# Substitutions in a minibinder against Candida albicans CLN3

The target was the cyclin N-terminal domain of the G1/S-specific cyclin CLN3 from Candida albicans.

Target sequence: EMLHHLLSVEAKTLPNLSLIEQQPEIKLGMRPLLLDFLMEVITILSLSRSTFPLTVNLIDRYCSTRIVKKQHYQLLGLTSLWISCKNLDSKFKVPTLNDLRKICVDSYYKELFVEMEKHILKSLEWVV

Starting minibinder: SPGEPLREVTLTFELVKSRQSPEEQVKVVEKNFKARMARLNPDARVLRVERDGDRVTVIYEIPESIYERARASGKRPNPFFNLILLAAD

Predicted starting complex, target first:
């Protein structure tokens, strides 16, 4: 039943990668670098095995419906990871906003993570 | 380009709290940073990774042109992210 639900959700929410190529500032070569970084964070924090594929799905779905500036691709990635682990991992494993700041070496203020989270969740509610 | 001068860059950052020891975390960081550099440019290399407590220092080299683009952006290289921005060019 859980596997059937996961397959059903995946089929309904698959990103259209051709739309990702229409991004004016996000190049396909950037994606492997971002994903390698996110896997590193997941490994270091010992997060759930399911956290990575959900994170990737959120990133790609967001990029299929919203234009992302290149300086915000990293923010999108980390925020998608944050959403994913809040859904899939124990509360005590979830990074705090201070942890996210350390992980990005102060590239983004805490408020920007909160704002990006709202944008991501809003975009996903419209793609059901 | 072939023959382009290389610039040595030093990055320092703090490890996050984890069940992995700092020594184990540094091994992960070094492995992945090496892979990331190889994807960025064939001439980019990690020279060494050093740790003092929770502080990690990565010493690496990249072509001068890549370094100058990062410097022009006004942000210091970030071991996890500034290379993504540079790859966009």
């Amino acid at each position: 039943e859980m596997l059937h639900h996961l397959l059903s959700v995946e089929a309904k929410t698959l990103p259209n990668l051709s739309l990702i190529e229409q991004q004016p500032e996000i190049k396909l070569g950037m994606r492997p670098l971002l994903l390698d970084f996110l896997m590193e964070v997941i490994t270091i924090l010992s997060l759930s095995r399911s956290t990575f594929p959900l994170t990737v799905n959120l990133i790609d779905r967001y990029c299929s419906t919203r234009i992302v500036k290149k300086q915000h691709y990293q923010l999108l990635g980390l925020t998608s990871l944050w959403i994913s682990c809040k859904n899939l991992d124990s509360k005590f494993k979830v990074p705090t906003l201070n942890d996210l700041r350390k992980i990005c070496v102060d590239s983004y203020y805490k408020e920007l993570f909160v704002e990006m989270e709202k944008h991501i969740l809003k975009s996903l509610e419209w793609v059901v | 380009s072939p023959g382009e001068p290389l610039r040595e860059v030093t990055l320092t950052f703090e490890l996050v709290k984890s069940r992995q020891s700092p020594e184990e975390q540094v091994k992960v960081v070094e492995k992945n940073f090496k892979a990331r550099m190889a994807r960025l440019n064939p001439d980019a290399r990690v020279l060494r990774v050093e740790r003092d407590g929770d502080r990690v220092t990565v010493i690496y080299e990249i072509p001068e042109s890549i370094y100058e683009r990062a410097r022009a952006s006004g942000k210091r290289p970030n071991p996890f992210f500034n290379l993504i921005l540079l790859a966009a060019d």

All structures and binding effects described here were computed rather than measured.

## Val29 to Arg and Phe80 to Leu

Changing the binder's Val29 to Arg and Phe80 to Leu was predicted to strengthen binding greatly. On the first helix, Val29 had only grazed target Glu40 and Ile44. The longer, positive arginine lay against both, formed a salt bridge with Glu40 and hydrogen-bonded to the backbone of target Ile103. Loop position 80 lost its contact with target Phe37. Arginine's chemistry suited this site, though neither substitution was tested alone. This variant became the parent sequence.

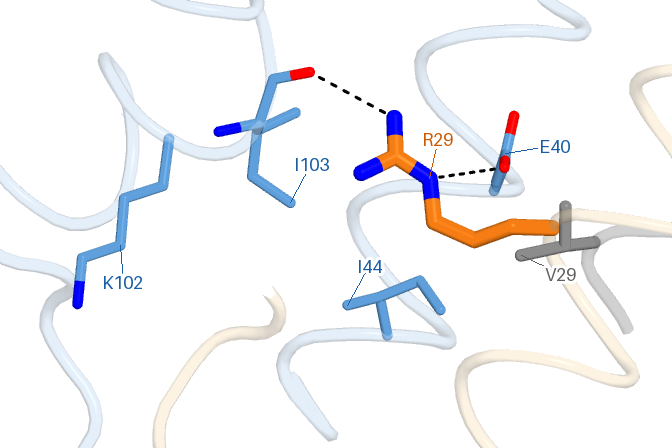
Val29 to Arg, with the old side chain gray, the new one orange, and target Glu40, Ile44, Lys102 and Ile103 blue. The close-ups each come from a single predicted structure, whose polar contacts are dashed; only those that persist from model to model count as bonds in the text.

## Pro77 to Asp

Pro77 to Asp, in a binder loop, was disfavored by the calculation. Proline had brushed target Ser107, whereas aspartate found no lasting partner, and binder Phe13 and Val16 lost contact with target Val105 and Ile103, respectively. Proline's rigidity may have helped position the loop. The parent sequence was kept.

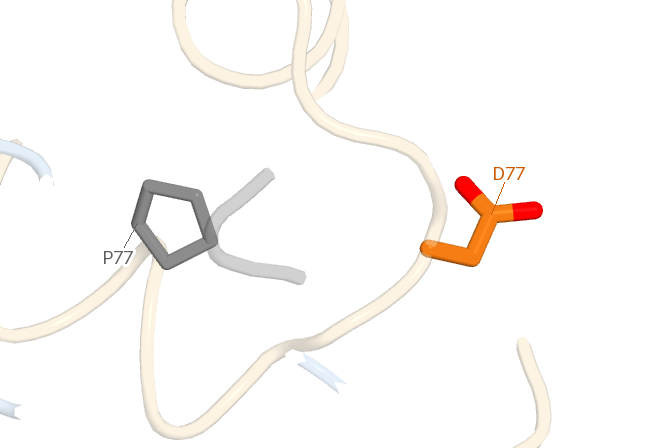
Pro77 to Asp, with the old binder laid onto the new pose.

## Lys75 to Leu and Leu80 to Phe

Together, Lys75 to Leu and Leu80 to Phe were predicted to be tolerated, leaving binding about the same. Neither loop position had engaged the target steadily. Now Leu75 met target Gln71, and Phe80 settled against target Leu33, Leu34, Phe37 and Gln74. However, the binder shifted and its Arg29 lost the salt bridge to target Glu40, perhaps cancelling the gains. The pair was not adopted.

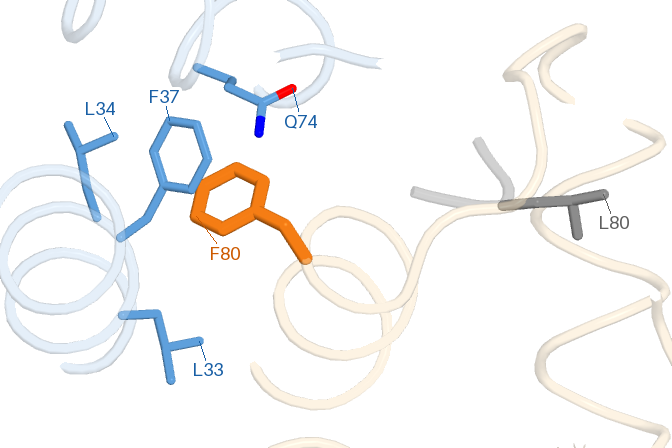
Leu80 to Phe beside target Leu33, Leu34, Phe37 and Gln74, with the old binder overlaid on the new pose.

## Val28 to Ile and Leu80 to Phe

The variant with Val28 to Ile and Leu80 to Phe was expected to be a slightly stronger binder. On the first helix, Val28 had touched target Thr43 and Ile44, while the larger isoleucine kept only the hydrophobic Ile44. Phe80, like the leucine it replaced, made no consistent contact this time. Binder Glu14 gained a salt bridge to target Arg101, but the contacts did not single out a cause. Both substitutions entered the parent sequence.

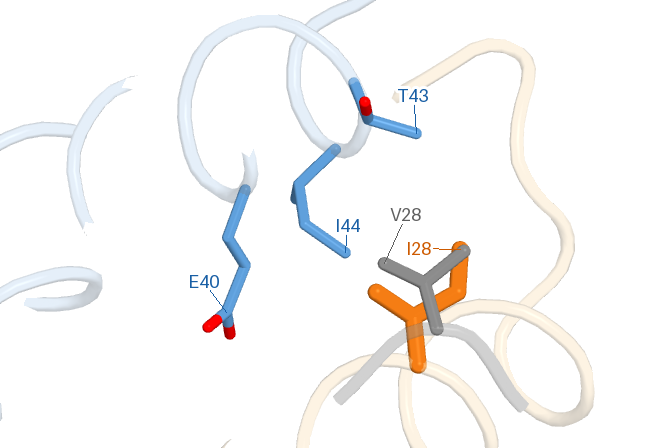
Val28 to Ile near target Glu40, Thr43 and Ile44.

## Gln20 to Phe and Ser73 to Leu

Gln20 to Phe with Ser73 to Leu was predicted to be severely damaging. The binder's loop residue Gln20 had rested on target Ile44, while Ser73, on the second helix, had no regular partner. The variant could not be placed reliably on the target, so no new contacts could explain the result. It was set aside.

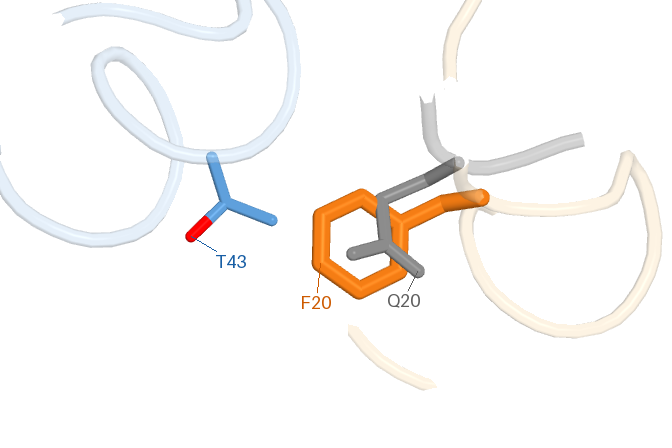
Gln20 to Phe near target Thr43, with the old binder superimposed on the new pose.

## Leu83 to Trp

The single loop substitution Leu83 to Trp was predicted to be advantageous. Leucine had touched target Phe37 and made a backbone hydrogen bond to target Gln74. Tryptophan kept both and also reached target Leu33, suggesting that its broad ring covered this hydrophobic helix face more fully. Binder Arg76 also gained contacts with target Asp106 and Tyr109. Trp83 was carried forward in the parent sequence.

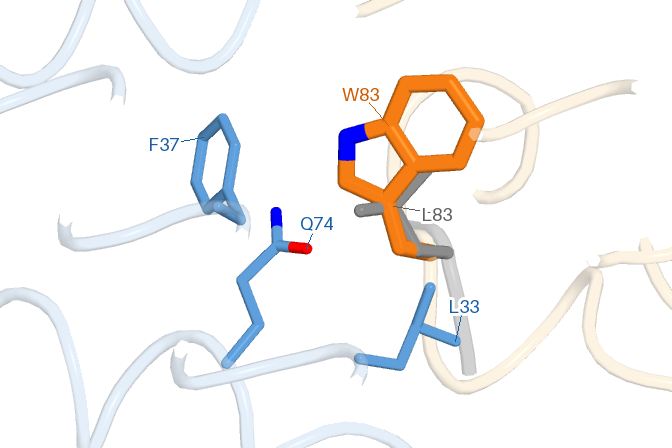
Leu83 to Trp with target Leu33, Phe37 and Gln74.

## Arg76 to Glu and Pro77 to Leu

Combining Arg76 to Glu with Pro77 to Leu was predicted to weaken binding sharply. Arg76 had hydrogen-bonded to target Tyr109 and the backbone of Asp106, and Pro77 had nestled against target Gln71, Ser107 and Tyr108. Neither replacement held on to the target. Glutamate cannot donate hydrogen bonds as arginine does, and leucine lacks proline's rigidity, so either could have contributed. The parent sequence stood.

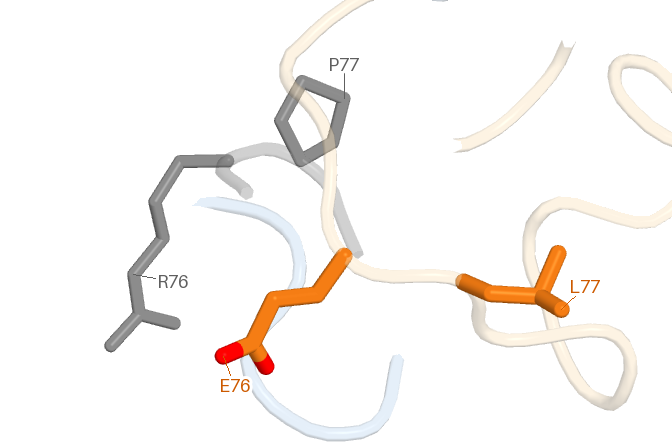
Arg76 to Glu and Pro77 to Leu, with the old binder laid onto the new pose.

## Leu85 to Asp and Ala87 to Trp

Near the binder's C-terminus, Leu85 to Asp and Ala87 to Trp were jointly disfavored by the calculation. Leu85 had touched target Lys70 and Gln71, but aspartate kept only Lys70, without forming a salt bridge. Trp87 leaned on target Leu33, which alanine had scarcely reached. Meanwhile binder Val16 and Arg29 lost their packing against target Ile103, which may have outweighed that gain. Neither substitution was kept.

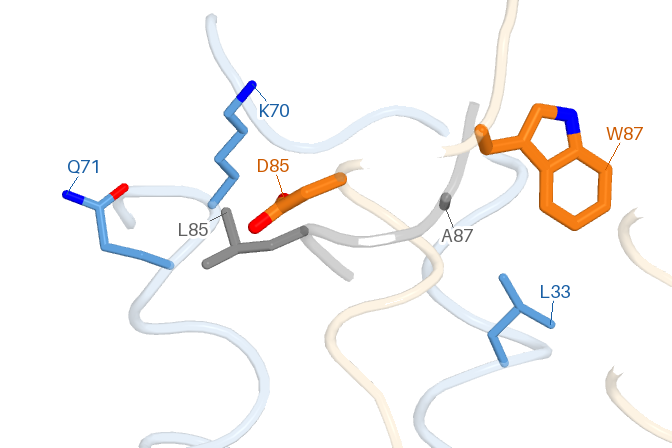
Leu85 to Asp and Ala87 to Trp with target Leu33, Lys70 and Gln71.

## Val16 to Glu and Arg76 to Glu

With Val16 to Glu and Arg76 to Glu, the design was expected to be a much weaker binder. Val16, in a loop, had sat among target Leu45, Asp99, Lys102 and Ile103. In the shifted complex, Glu16 touched target Ile44 instead, and position 76 again lost its hydrogen bonds. Both sites lay near a target aspartate, so negative charge plausibly suited neither, though their effects were not separated. The parent sequence was unchanged.

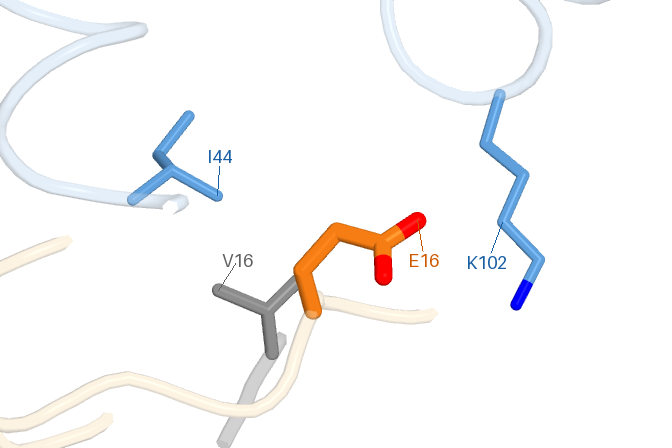
Val16 to Glu near target Ile44 and Lys102, with the old binder overlaid on the new pose.

## Asn78 to Leu

On its own, Asn78 to Leu was predicted to be highly damaging. This loop asparagine had lain against target Ser107 and made a backbone hydrogen bond to it. Leucine did neither, the binder moved, and its Glu14 lost the salt bridge to target Lys102. A branched hydrophobic side chain apparently fitted poorly beside this polar target loop. Asn78 was retained.

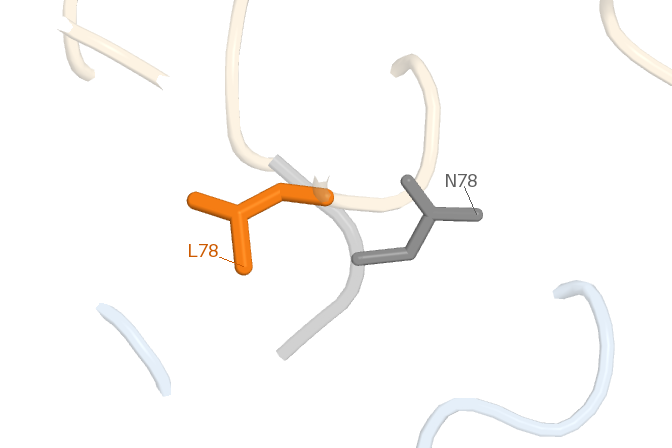
Asn78 to Leu, with the old binder superimposed on the new pose.

## Asn78 to Gly

At the same position, Asn78 to Gly was predicted to weaken binding, though less than leucine had. Glycine preserved the backbone hydrogen bond to target Ser107 but gave up the packing. Binder Arg76 and Pro77 also lost contacts, hinting that the asparagine side chain helped organize its neighbors. The substitution was dropped.

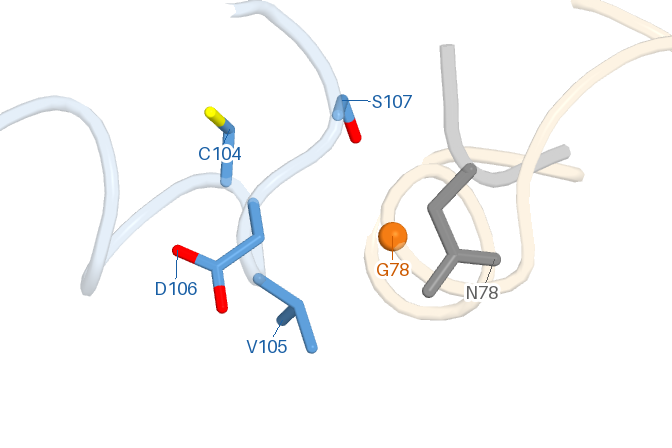
Asn78 to Gly with target Cys104, Val105, Asp106 and Ser107.

## Trp83 to Val and Ile84 to Trp

Trp83 to Val plus Ile84 to Trp gave a variant expected to be a weaker binder. Val83 still touched target Leu33 but lost Phe37 and the backbone hydrogen bond to Gln74. Trp84 kept isoleucine's contacts with target Met30, Lys70 and Tyr73, while trading Leu34 for Gln74. A large ring one position along seemed unable to make up for these losses, and the parent sequence remained.

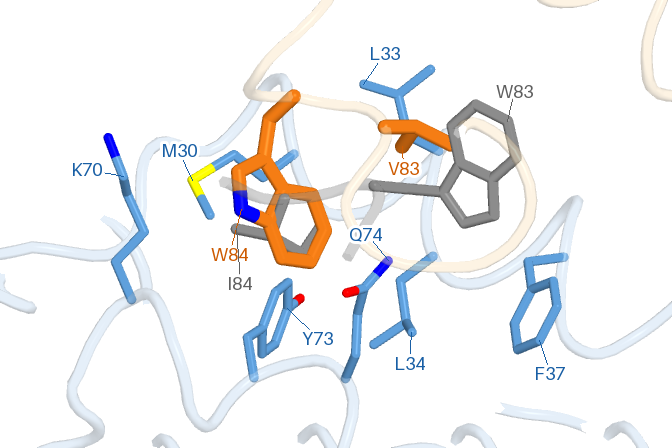
Trp83 to Val and Ile84 to Trp among target Met30, Leu33, Leu34, Phe37, Lys70, Tyr73 and Gln74.

## Phe13 to Leu and Trp83 to Leu

Pairing Phe13 to Leu with Trp83 to Leu was disfavored by the calculation. On the binder's first strand, position 13 touched target Val105 with either side chain. Leu83, however, held none of tryptophan's contacts with target Leu33, Phe37 and Gln74. That agreed with the earlier predicted preference for Trp83, although Leu13 may also have mattered. The variant was not carried forward.

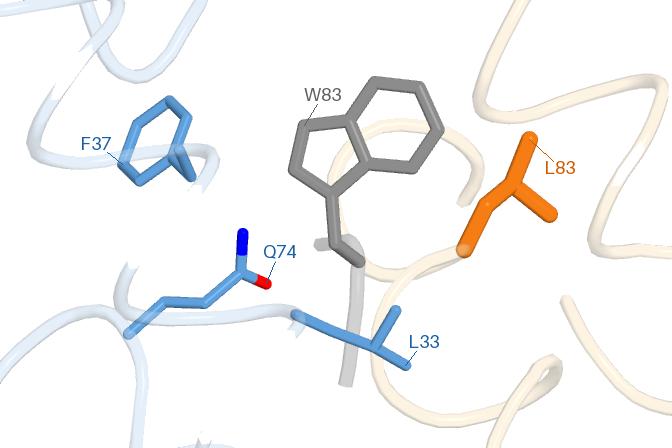
Trp83 to Leu with target Leu33, Phe37 and Gln74.

## Asn32 to Ser and Arg39 to Tyr

On the binder's first helix, Asn32 to Ser and Arg39 to Tyr were together predicted to be damaging. Serine touched target Glu40, as asparagine had. Tyr39 exchanged arginine's salt bridge with target Asp36 for contact with Leu33, and binder Arg76 lost contacts too. Removing a positive charge opposite an acidic helix was one possible cause. The parent sequence was kept.

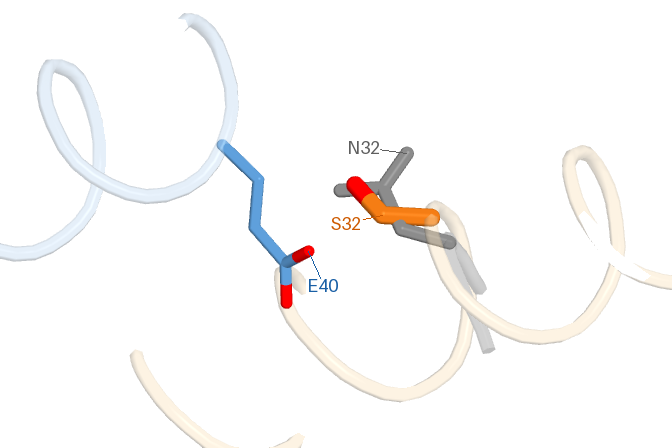
Asn32 to Ser beside target Glu40.

## Asn78 to Phe and Phe81 to His

The loop substitutions Asn78 to Phe and Phe81 to His were strongly disfavored by the calculation. Phe78 lost asparagine's hold on target Ser107, as leucine had. Phe81 had spanned target Phe37, Cys104 and Val105, with a backbone hydrogen bond to Gln74. In the repositioned binder, the more polar histidine kept only Phe37 of these, adding packing against target Leu33 and a hydrogen bond to its backbone. Both changes may have loosened the grip around target Val105 and Ser107, and neither was adopted.

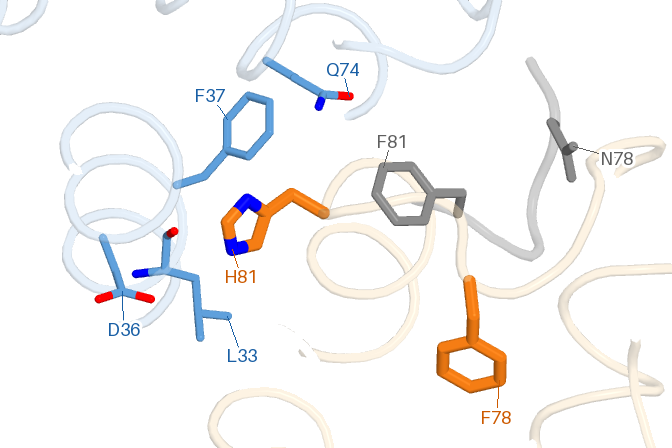
Asn78 to Phe and Phe81 to His with target Leu33, Asp36, Phe37 and Gln74, the old binder laid onto the new pose.

## Gln25 to Phe and Arg76 to Phe

Changing Gln25 to Phe and Arg76 to Phe was predicted to weaken binding greatly. Gln25, on the first helix, had touched target Ile44, and Arg76 had made hydrogen bonds to target Asp106 and Tyr109 that a phenyl ring cannot supply. No dependable arrangement of the complex emerged, leaving the cause uncertain. The parent sequence stayed in place.

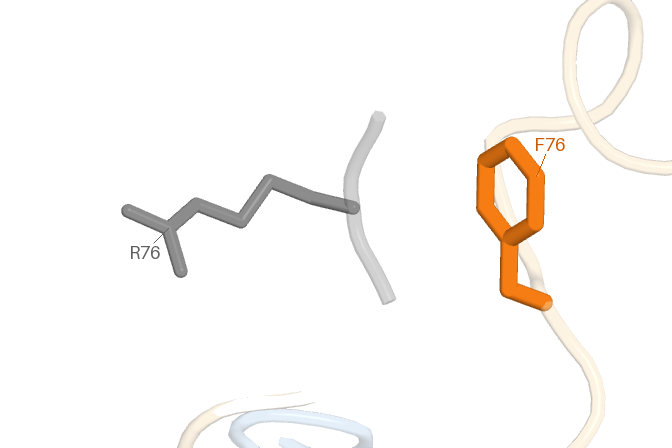
Arg76 to Phe, with the old binder overlaid on the new pose.

## The design with Val28 to Ile, Val29 to Arg and Leu83 to Trp

The best design overall carried these three substitutions, with position 80 back at its original phenylalanine. It was predicted to bind far more strongly than the starting minibinder, and its interface was modelled with confidence.

Final sequence: SPGEPLREVTLTFELVKSRQSPEEQVKIREKNFKARMARLNPDARVLRVERDGDRVTVIYEIPESIYERARASGKRPNPFFNWILLAAD

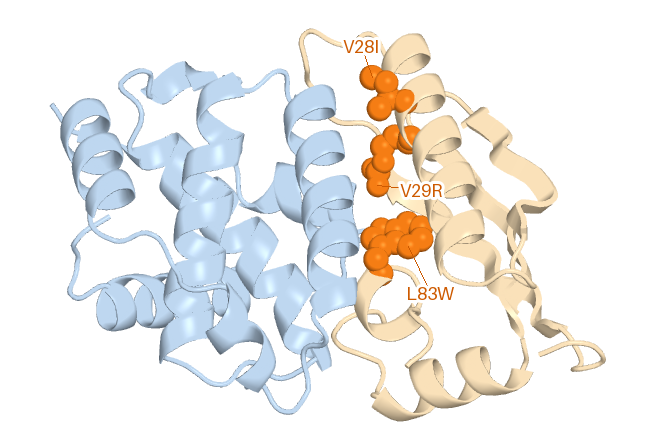
The whole final complex, with the target pale blue, the binder pale orange and the side chains that differ from the start as orange spheres.

## What the predictions favored against CLN3

Opposite the target's acidic Asp36 and Glu40, the predictions favored a binder helix with long, positive side chains: Arg29, Arg36 and Arg39. The neighboring hydrophobic surface suited aromatic and aliphatic residues, with binder Trp83 over target Leu33 and Phe37, binder Phe81 between target Phe37 and Val105, and binder Ile84 against target Met30 and Leu34. Smaller hydrophobic residues, Val16 and Ile28, met target Ile103 and Ile44, respectively, while binder Glu14 paired with target Lys102.

Along the target loop from Asp106 to Tyr109, the favored binder offered a hydrogen-bond donor in Arg76, a rigid Pro77 and a compact, polar Asn78. Single substitutions supported Pro77, Asn78 and Trp83 most directly, while the other preferences rested on paired changes or modelled contacts.

The calculations argued against aspartate at binder position 77, against bulky hydrophobic residues or glycine at 78, and against smaller side chains at 83. Variants that put acidic residues at 16, 76 or 85, or phenylalanine at 20, 25 or 76, were also disfavored, always alongside another change. Extra hydrophobic contact was predicted to help most clearly when it left the surrounding interactions largely intact.